# Designing a Minibinder Against a CinA C-Terminal Domain

## The target and its site

The target was a CinA C-terminal domain-containing protein from Alphaproteobacteria; the sequence used may be one domain of it. The binder was a minibinder of 63 residues. Every structure and every outcome here was computed, not measured: the effect of each mutation on binding was judged from a predicted model of the complex and how well its interface scored.

Target sequence: MKHFNDLDKLINILKKKKVKVCIAESLTGGKVAYSFIKIKGASEIFDFSIVCYSNNSKSYFFNADKIIKKYGVVSYETAKIMLDKIQNFTISQKRLRLSCTGYASQSLSNQNIDVGTVYIGVGFGTKTKIIKKKFRNNGRVSIINSTINALIYESIQILSR

Starting binder sequence: GFPITIIYNSKSSKLPFFKEIKKFLKKILKELEETKKIKGKKYRATYEEDGDIITITIFPLDS

The two are predicted to dock like this:
Amino acid sequence: MKHFNDLDKLINILKKKKVKVCIAESLTGGKVAYSFIKIKGASEIFDFSIVCYSNNSKSYFFNADKIIKKYGVVSYETAKIMLDKIQNFTISQKRLRLSCTGYASQSLSNQNIDVGTVYIGVGFGTKTKIIKKKFRNNGRVSIINSTINALIYESIQILSR
Amino acid sequence: GFPITIIYNSKSSKLPFFKEIKKFLKKILKELEETKKIKGKKYRATYEEDGDIITITIFPLDS
Repeated sequence: MKHFNDLDKLINILKKKKVKVCIAESLTGGKVAYSFIKIKGASEIFDFSIVCYSNNSKSYFFNADKIIKKYGVVSYETAKIMLDKIQNFTISQKRLRLSCTGYASQSLSNQNIDVGTVYIGVGFGTKTKIIKKKFRNNGRVSIINSTINALIYESIQILSR
Repeated sequence: GFPITIIYNSKSSKLPFFKEIKKFLKKILKELEETKKIKGKKYRATYEEDGDIITITIFPLDS
């Protein structure tokens, strides 16, 4: 609910500028895409989302294997390659590009992960920005919602002069 | 492993995105068919429509 006014603002900007959103998401499980497609007329502002939860799926879609091995799956470099690679899937510079990768919950196989660490990427035209966020670990849903809110905020900024 | 989900606007089917997704799906389906010939692993895919929005989910299956 807190991000409701910001989401409406972003959607209005997208419609006015005739900009569509393209997304590469991981921890959020498709909920970034859902924020846009749940509204009436979503096809005006939404192109695609690729939800790659696992390291293998990121390697397949984003050619991220070397980056993940060197910098980790939750890193500036992984969020950036996800953002850059979805550019190749469009034919227009009028696309808002979004990426996110992060730790939303503990792993049974790795108890030393920093839950709440998320990298988000936002791009429009030649402008790109990758931001590290450290959200409070109030649970998986809270971290996912915080990630979505940060993406919306940064999208408004990059689309504004 | 975890599924791969592709959510897209059907009116964007002419974008390079659709060509790359089509190549990816074709590769996955070919691997499943070759594996089925030798009774190997398979992938299941689901397809959902809601207006112009299409959701495809690919699940790896045990053989």

The target's site centred on a strand, Phe48 to Cys52, flanked by a loop holding Phe46 and Asp47 and by helices carrying Tyr60, Phe61 and Phe89. In the starting model, the binder's strand 1 ran beside the target strand, its backbone bonding to Ser49 and Val51. The binder's helix 1 covered Phe61 and Phe89, and its strand 3 placed Ile53 against Ile37 and Phe46. Each mutant below changed two binder residues at once and was compared with the running best, the best design up to that point.

## Strand 1 and the turn into helix 1

The first mutant combined Ile7→Ser and Asp52→Gln. Ile7, in the binder's strand 1, packed on the target's Phe46, while its backbone paired with Ser49. Asp52, in a binder loop, hydrogen-bonded to Ser43. Binding affinity following Ile7→Ser and Asp52→Gln was predicted to be much lower, and the running best stayed as it was. The model gave no trustworthy placement for either new residue. A likely factor is that serine is too small and polar to replace isoleucine beside Phe46, though the pair leaves the blame unassigned.

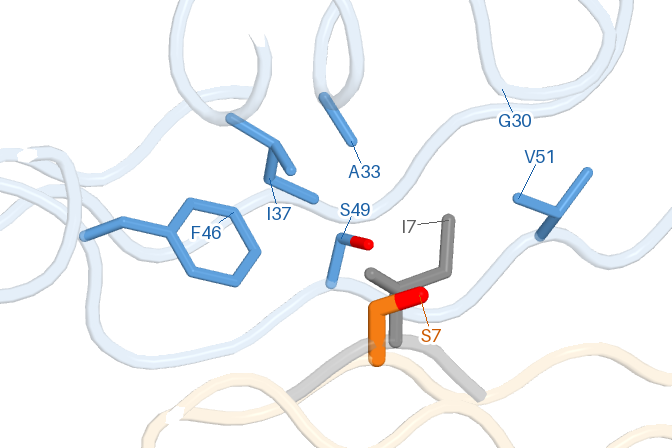
Ile7→Ser in the binder, with target residues including Phe46, Ser49 and Val51. The close-ups each come from a single predicted structure, whose polar contacts are dashed; a bond that most other predictions lack is treated as absent in the text.

The next mutant joined Ser12→Asn, in the loop after strand 1, to Pro16→Asp, at the start of helix 1. Ser12 hydrogen-bonded to the target's Asp47; Pro16 packed on Thr90 and Ile91. Scoring the two together suggested essentially unchanged predicted binding, so neither was carried forward. Asn12 packed on Lys20 and Asp47, and its side chain bonded to the backbone of Phe46. Asp16 made only slight contact with the target, and Asp52 lost its contacts with Ser43. Gains and losses may simply have offset each other.

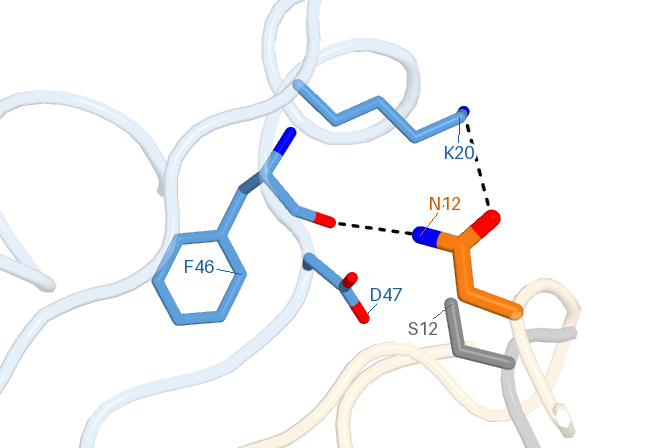
Ser12→Asn in the binder, beside the target's Lys20, Phe46 and Asp47.

Ser12 changed again in the next mutant, this time as Ser12→Gly, together with Ile21→Leu. Ile21 sat in helix 1 and packed on the target's Phe61. Per the model, this pair probably did not alter affinity for the target, and the running best was kept. Gly12 grazed Asp47, and Leu21 held no lasting contact. Elsewhere, Ile6 gained packing on Ile50 and Glu20 on Asn88, which may have made up for the loss.

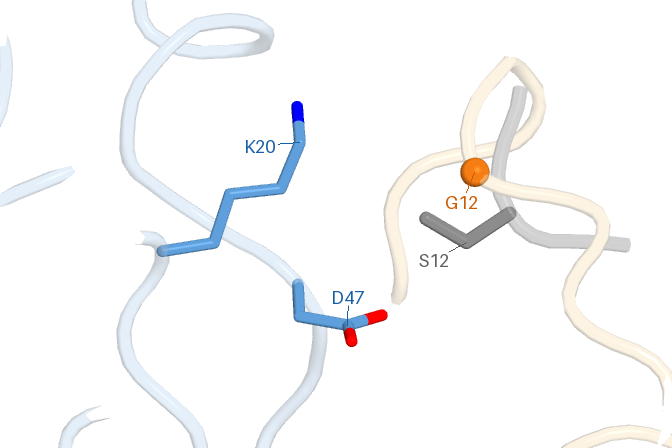
Ser12→Gly in the binder, with the target's Lys20 and Asp47.

Two strand 1 neighbours changed next: Thr5→Trp and Tyr8→Glu. Thr5 packed on the target's Val51 and paired with it backbone to backbone, while Tyr8 packed on Phe48. On the matter of this pair, predicted binding suffered badly, and both mutations were dropped. Neither new side chain could be placed with confidence. Glutamate brings a charge where an aromatic ring had met Phe48, a plausible handicap, but tryptophan's bulk may have mattered as much.

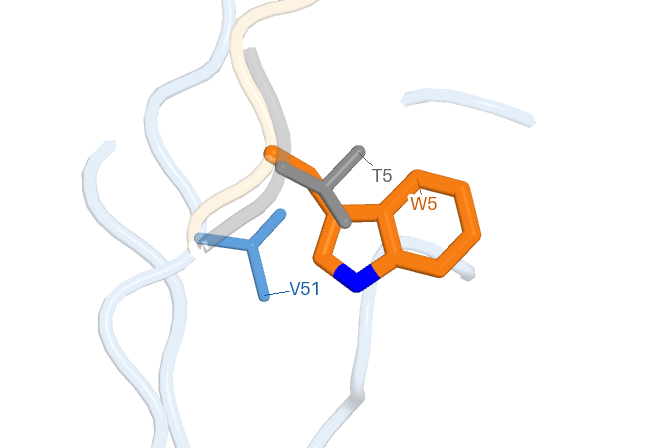
Thr5→Trp in the binder, facing the target's Val51.

Thr5→Trp was then tried with a different partner, Pro16→Met. The old residues had the contacts already described, Thr5 with Val51 and Pro16 with Thr90 and Ile91. Binding affinity following Thr5→Trp and Pro16→Met was predicted to be lower, and the running best again stood. The pose was too uncertain to read new contacts. Tryptophan is much larger than threonine and may have crowded the strand pairing, although the methionine could have contributed.

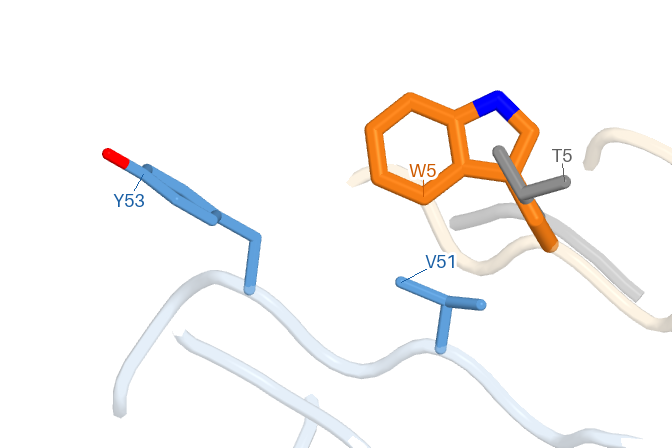
Thr5→Trp in the binder, with the target's Val51 and Tyr53.

## The far strand and the start of the chain

Attention moved to the binder's other edge with Asp52→Gly and Ile53→Phe. Asp52 touched the target's Ser43, by packing and a hydrogen bond; Ile53, in strand 3, packed on Ile37 and Phe46. Scoring these two mutations suggested poorer predicted binding to the target, and they were set aside. No dependable contacts emerged for Gly52 or Phe53. Phenylalanine is nonpolar like isoleucine but larger, so it may have fitted poorly; the lost Asp52 side chain is a second candidate.

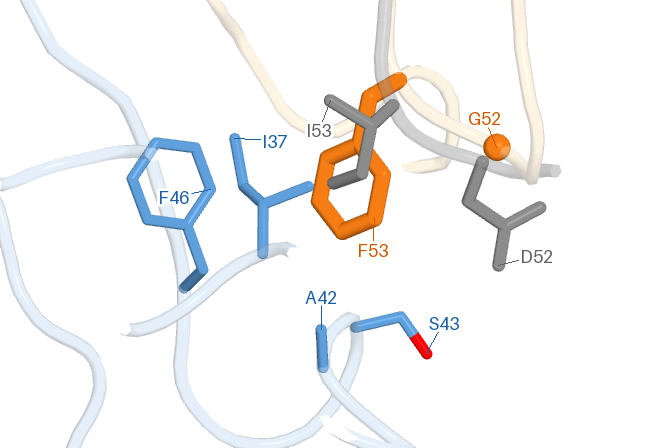
Ile53→Phe and Asp52→Gly in the binder, near the target's Ile37, Ala42, Ser43 and Phe46.

The next mutant carried Pro3→Lys, early in strand 1, and Glu20→Lys, in helix 1. Pro3 only brushed the target's Val51, and Glu20 had no stable partner. Per the model, the pair probably boosted affinity for the target, and the design with both became the running best. Lys3 packed on Tyr53, and its backbone hydrogen-bonded to Ser57. Lys20 made slight contact with Asn88 and Ile91. Lysine's long side chain probably helped it reach Tyr53, but the two mutations were not separated.

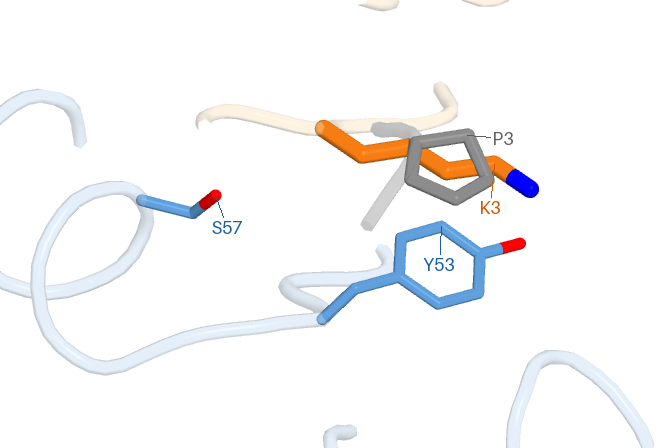
Pro3→Lys in the binder, with the target's Tyr53 and Ser57.

Phe2→Leu and Ser12→Pro came next. Phe2 packed on the target's Ser57 and Tyr60; Ser12 by now packed on Lys20 as well as bonding to Asp47. On the matter of this pair, predicted binding suffered severely, and the running best was unchanged. The model lost a reliable pose. Leucine lacks the aromatic ring that Phe2 offered Tyr60, while proline is rigid and could have disturbed the loop; the result cannot say which counted more.

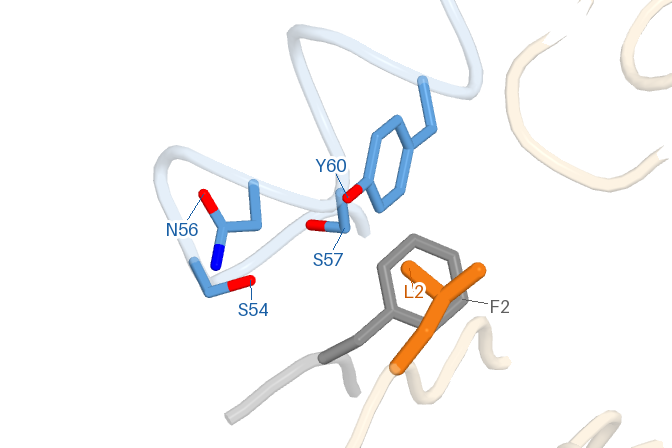
Phe2→Leu in the binder, with the target's Ser54, Asn56, Ser57 and Tyr60.

## The core between strand 1, the loop and helix 1

The following mutant made two nonpolar residues polar, Ile6→Ser and Ile21→Gln. In the running best, Ile6 packed on the target's Ile50 and Ile21 on Phe89. Binding affinity following Ile6→Ser and Ile21→Gln was predicted to be far lower, so both were discarded. Neither replacement settled into a credible position. Loss of nonpolar surface is the likely reason, shared between the two sites.

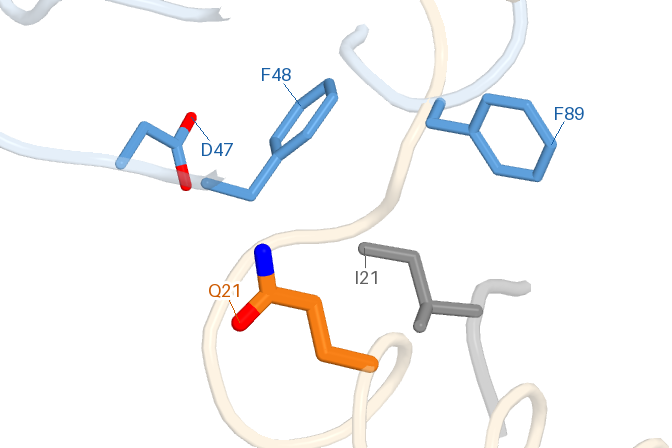
Ile21→Gln laid onto the earlier design's pose, with the target's Asp47, Phe48 and Phe89.

Ser12→Ile was paired with Pro60→Glu. Ser12 still packed on the target's Lys20 and bonded to Asp47, whereas Pro60, in strand 3, had no steady contact. Scoring the pair suggested better predicted binding to the target, and the new design became the running best. Ile12 packed on both Lys20 and Asp47, and the neighbouring Ser13 gained a side-chain bond to the backbone of Asp47. Glu60 still touched nothing steadily. Ile12's larger nonpolar side chain probably covered more of the target, though an indirect effect of Glu60 remains possible.

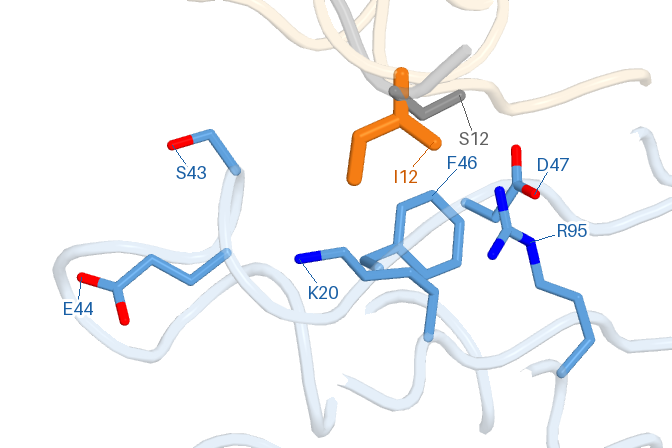
Ser12→Ile in the binder, among target residues including Lys20, Phe46, Asp47 and Arg95.

Thr5→Ser and Phe17→Leu followed. Thr5 packed on the target's Val51 and Tyr53, with a hydrogen bond to Tyr53 and backbone pairing to Val51. Phe17, in helix 1, packed on Phe48 and Phe89. Per the model, these mutations probably did not alter affinity for the target, and they were not carried forward. Ser5 kept the packing and the backbone pairing but lost the bond to Tyr53, and Leu17 had no lasting contact. Serine is close to threonine in size, which may be why the strand held; why losing Phe17's contacts cost so little is not clear from the model.

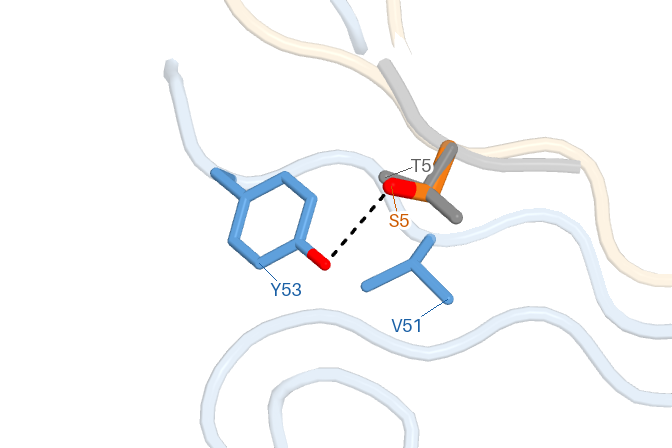
Thr5→Ser in the binder, with the target's Val51 and Tyr53.

Next came Ile6→Trp with Ile53→Leu. Ile6 packed on the target's Ile50, and Ile53 on Ile37 and Phe46. On the matter of these two, predicted binding suffered greatly, leaving the running best in place. No contacts could be read with confidence. Tryptophan's bulk may have been too much beside Ile50, but leucine at 53 cannot be cleared.

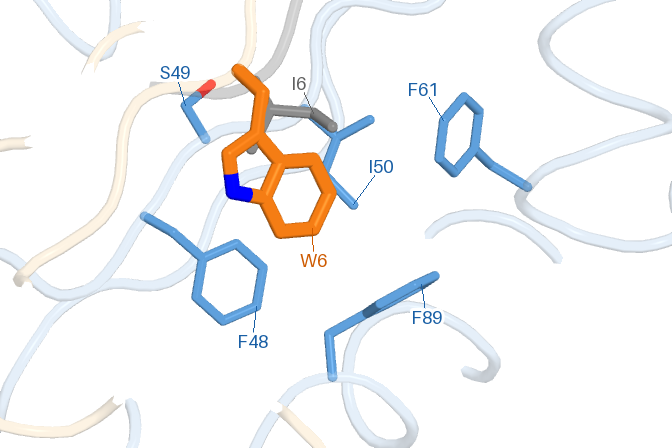
Ile6→Trp in the binder, with the target's Phe48, Ser49, Ile50, Phe61 and Phe89.

The next mutant put polar side chains at two buried-facing positions, Tyr8→Arg and Ile53→Gln. Tyr8 packed on the target's Phe48; Ile53 held its place against Ile37 and Phe46. Binding affinity following Tyr8→Arg and Ile53→Gln was predicted to be far lower, and neither was kept. The binder's placement was again unreliable. Both mutations introduced polarity beside nonpolar target residues, a probable shared cause.

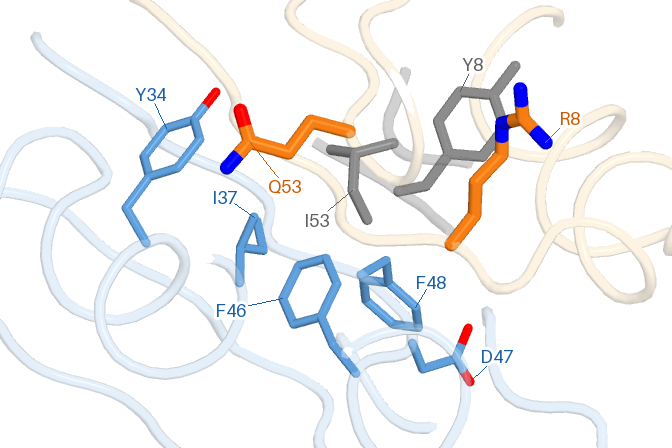
Tyr8→Arg and Ile53→Gln laid onto the earlier design's pose, near the target's Tyr34, Ile37, Phe46, Asp47 and Phe48.

## Helix 1 along Tyr60

Further along helix 1, Ile28→Ala was combined with Thr35→Arg. Ile28 packed on the target's Tyr60 and Phe61; Thr35 reached nothing steadily. Scoring this pair suggested better predicted binding to the target, and it was carried forward as the running best. Ala28 still packed on both aromatics. Arg35 packed on and hydrogen-bonded to Tyr60 and formed a salt bridge with Asp65, despite sitting near the like-charged Lys69. The attraction between Arg35 and Asp65 is a likely contributor, but the pair was never split.

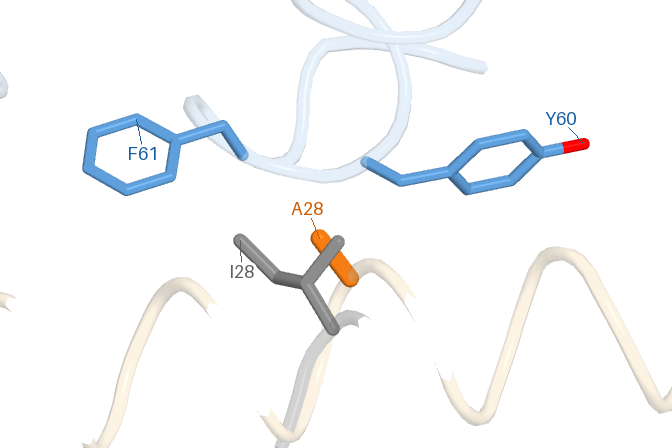
Ile28→Ala in the binder, with the target's Tyr60 and Phe61.

Asn9→Tyr and Leu32→Tyr came next. Asn9's side chain bonded to the backbone of the target's Ser43 and Phe46, while its own backbone paired with Asp47. Leu32 packed on Asn56 and Tyr60. Per the model, the pair probably lowered affinity for the target by a wide margin, and the running best held. The new tyrosines had no dependable placement. Tyrosine is much larger than asparagine and may not have fitted the same space, though Leu32→Tyr was equally untested alone.

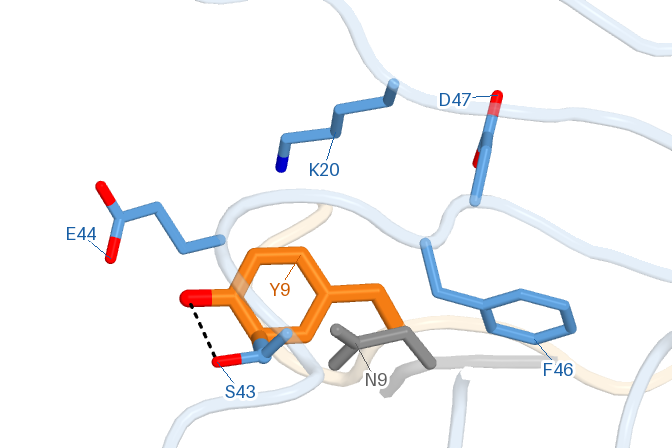
Asn9→Tyr in the binder, with the target's Lys20, Ser43, Glu44, Phe46 and Asp47.

Ile12→Ser, restoring the starting residue, was joined to Ala28→Lys. Ile12 packed on the target's Lys20 and Asp47, and Ala28 on Tyr60 and Phe61. On the matter of this pair, predicted binding suffered heavily, and both were rejected. Ser12 again packed on Lys20 and bonded to Asp47. Lys28 kept Tyr60 and bonded to Asn63 but lost Phe61, and Gly1's backbone bond to Asn56 disappeared. Less nonpolar contact at both sites is a reasonable explanation.

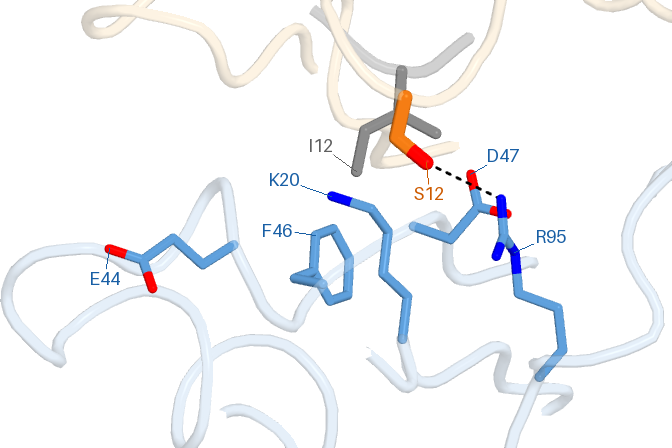
Ile12→Ser in the binder, with the target's Lys20, Glu44, Phe46, Asp47 and Arg95.

## The complete interface

The overall best was therefore the design carrying Pro3→Lys, Ser12→Ile, Glu20→Lys, Ile28→Ala, Thr35→Arg and Pro60→Glu. It was predicted to bind far better than the start, with a confidently modelled interface.

Final binder sequence: GFKITIIYNSKISKLPFFKKIKKFLKKALKELEERKKIKGKKYRATYEEDGDIITITIFELDS

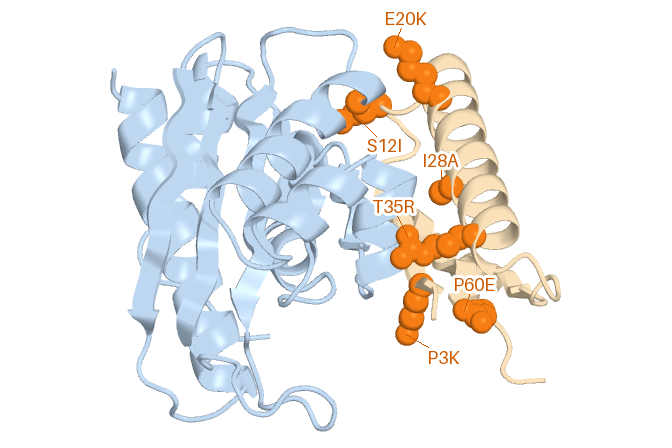
The whole final complex, with the target pale blue, the binder pale orange and the side chains that differ from the start shown as orange spheres.

## What this target wants from a binder

The predictions favor a binder strand paired with the target's Ser49 to Tyr53. At position 5 they favor a small side chain: serine was tolerated, while tryptophan appeared in two losing pairs. Positions 6 and 7 appear to want medium-sized nonpolar residues, and position 8 an uncharged aromatic against Phe48. Asn9 suits the backbone around Ser43 and Phe46. Lysine at 3 and phenylalanine at 2 are also favored, but all of these readings come from paired mutations.

At position 12, isoleucine over Lys20 and Asp47 looks best; glycine and asparagine were merely neutral, and proline fell in a losing pair. Isoleucine at 53 is the safest choice, since phenylalanine, leucine and glutamine all sat in losing pairs.

Along helix 1, the predictions favor nonpolar contact with Phe61 and Phe89, with some freedom: leucine was tolerated at 17 and 21. A small alanine at 28 and an arginine at 35, near Tyr60 and Asp65, belong to the best design. What to avoid is polar or charged groups facing the nonpolar patches, and oversized side chains in the paired strand. Single mutations would be needed to settle which member of each pair mattered.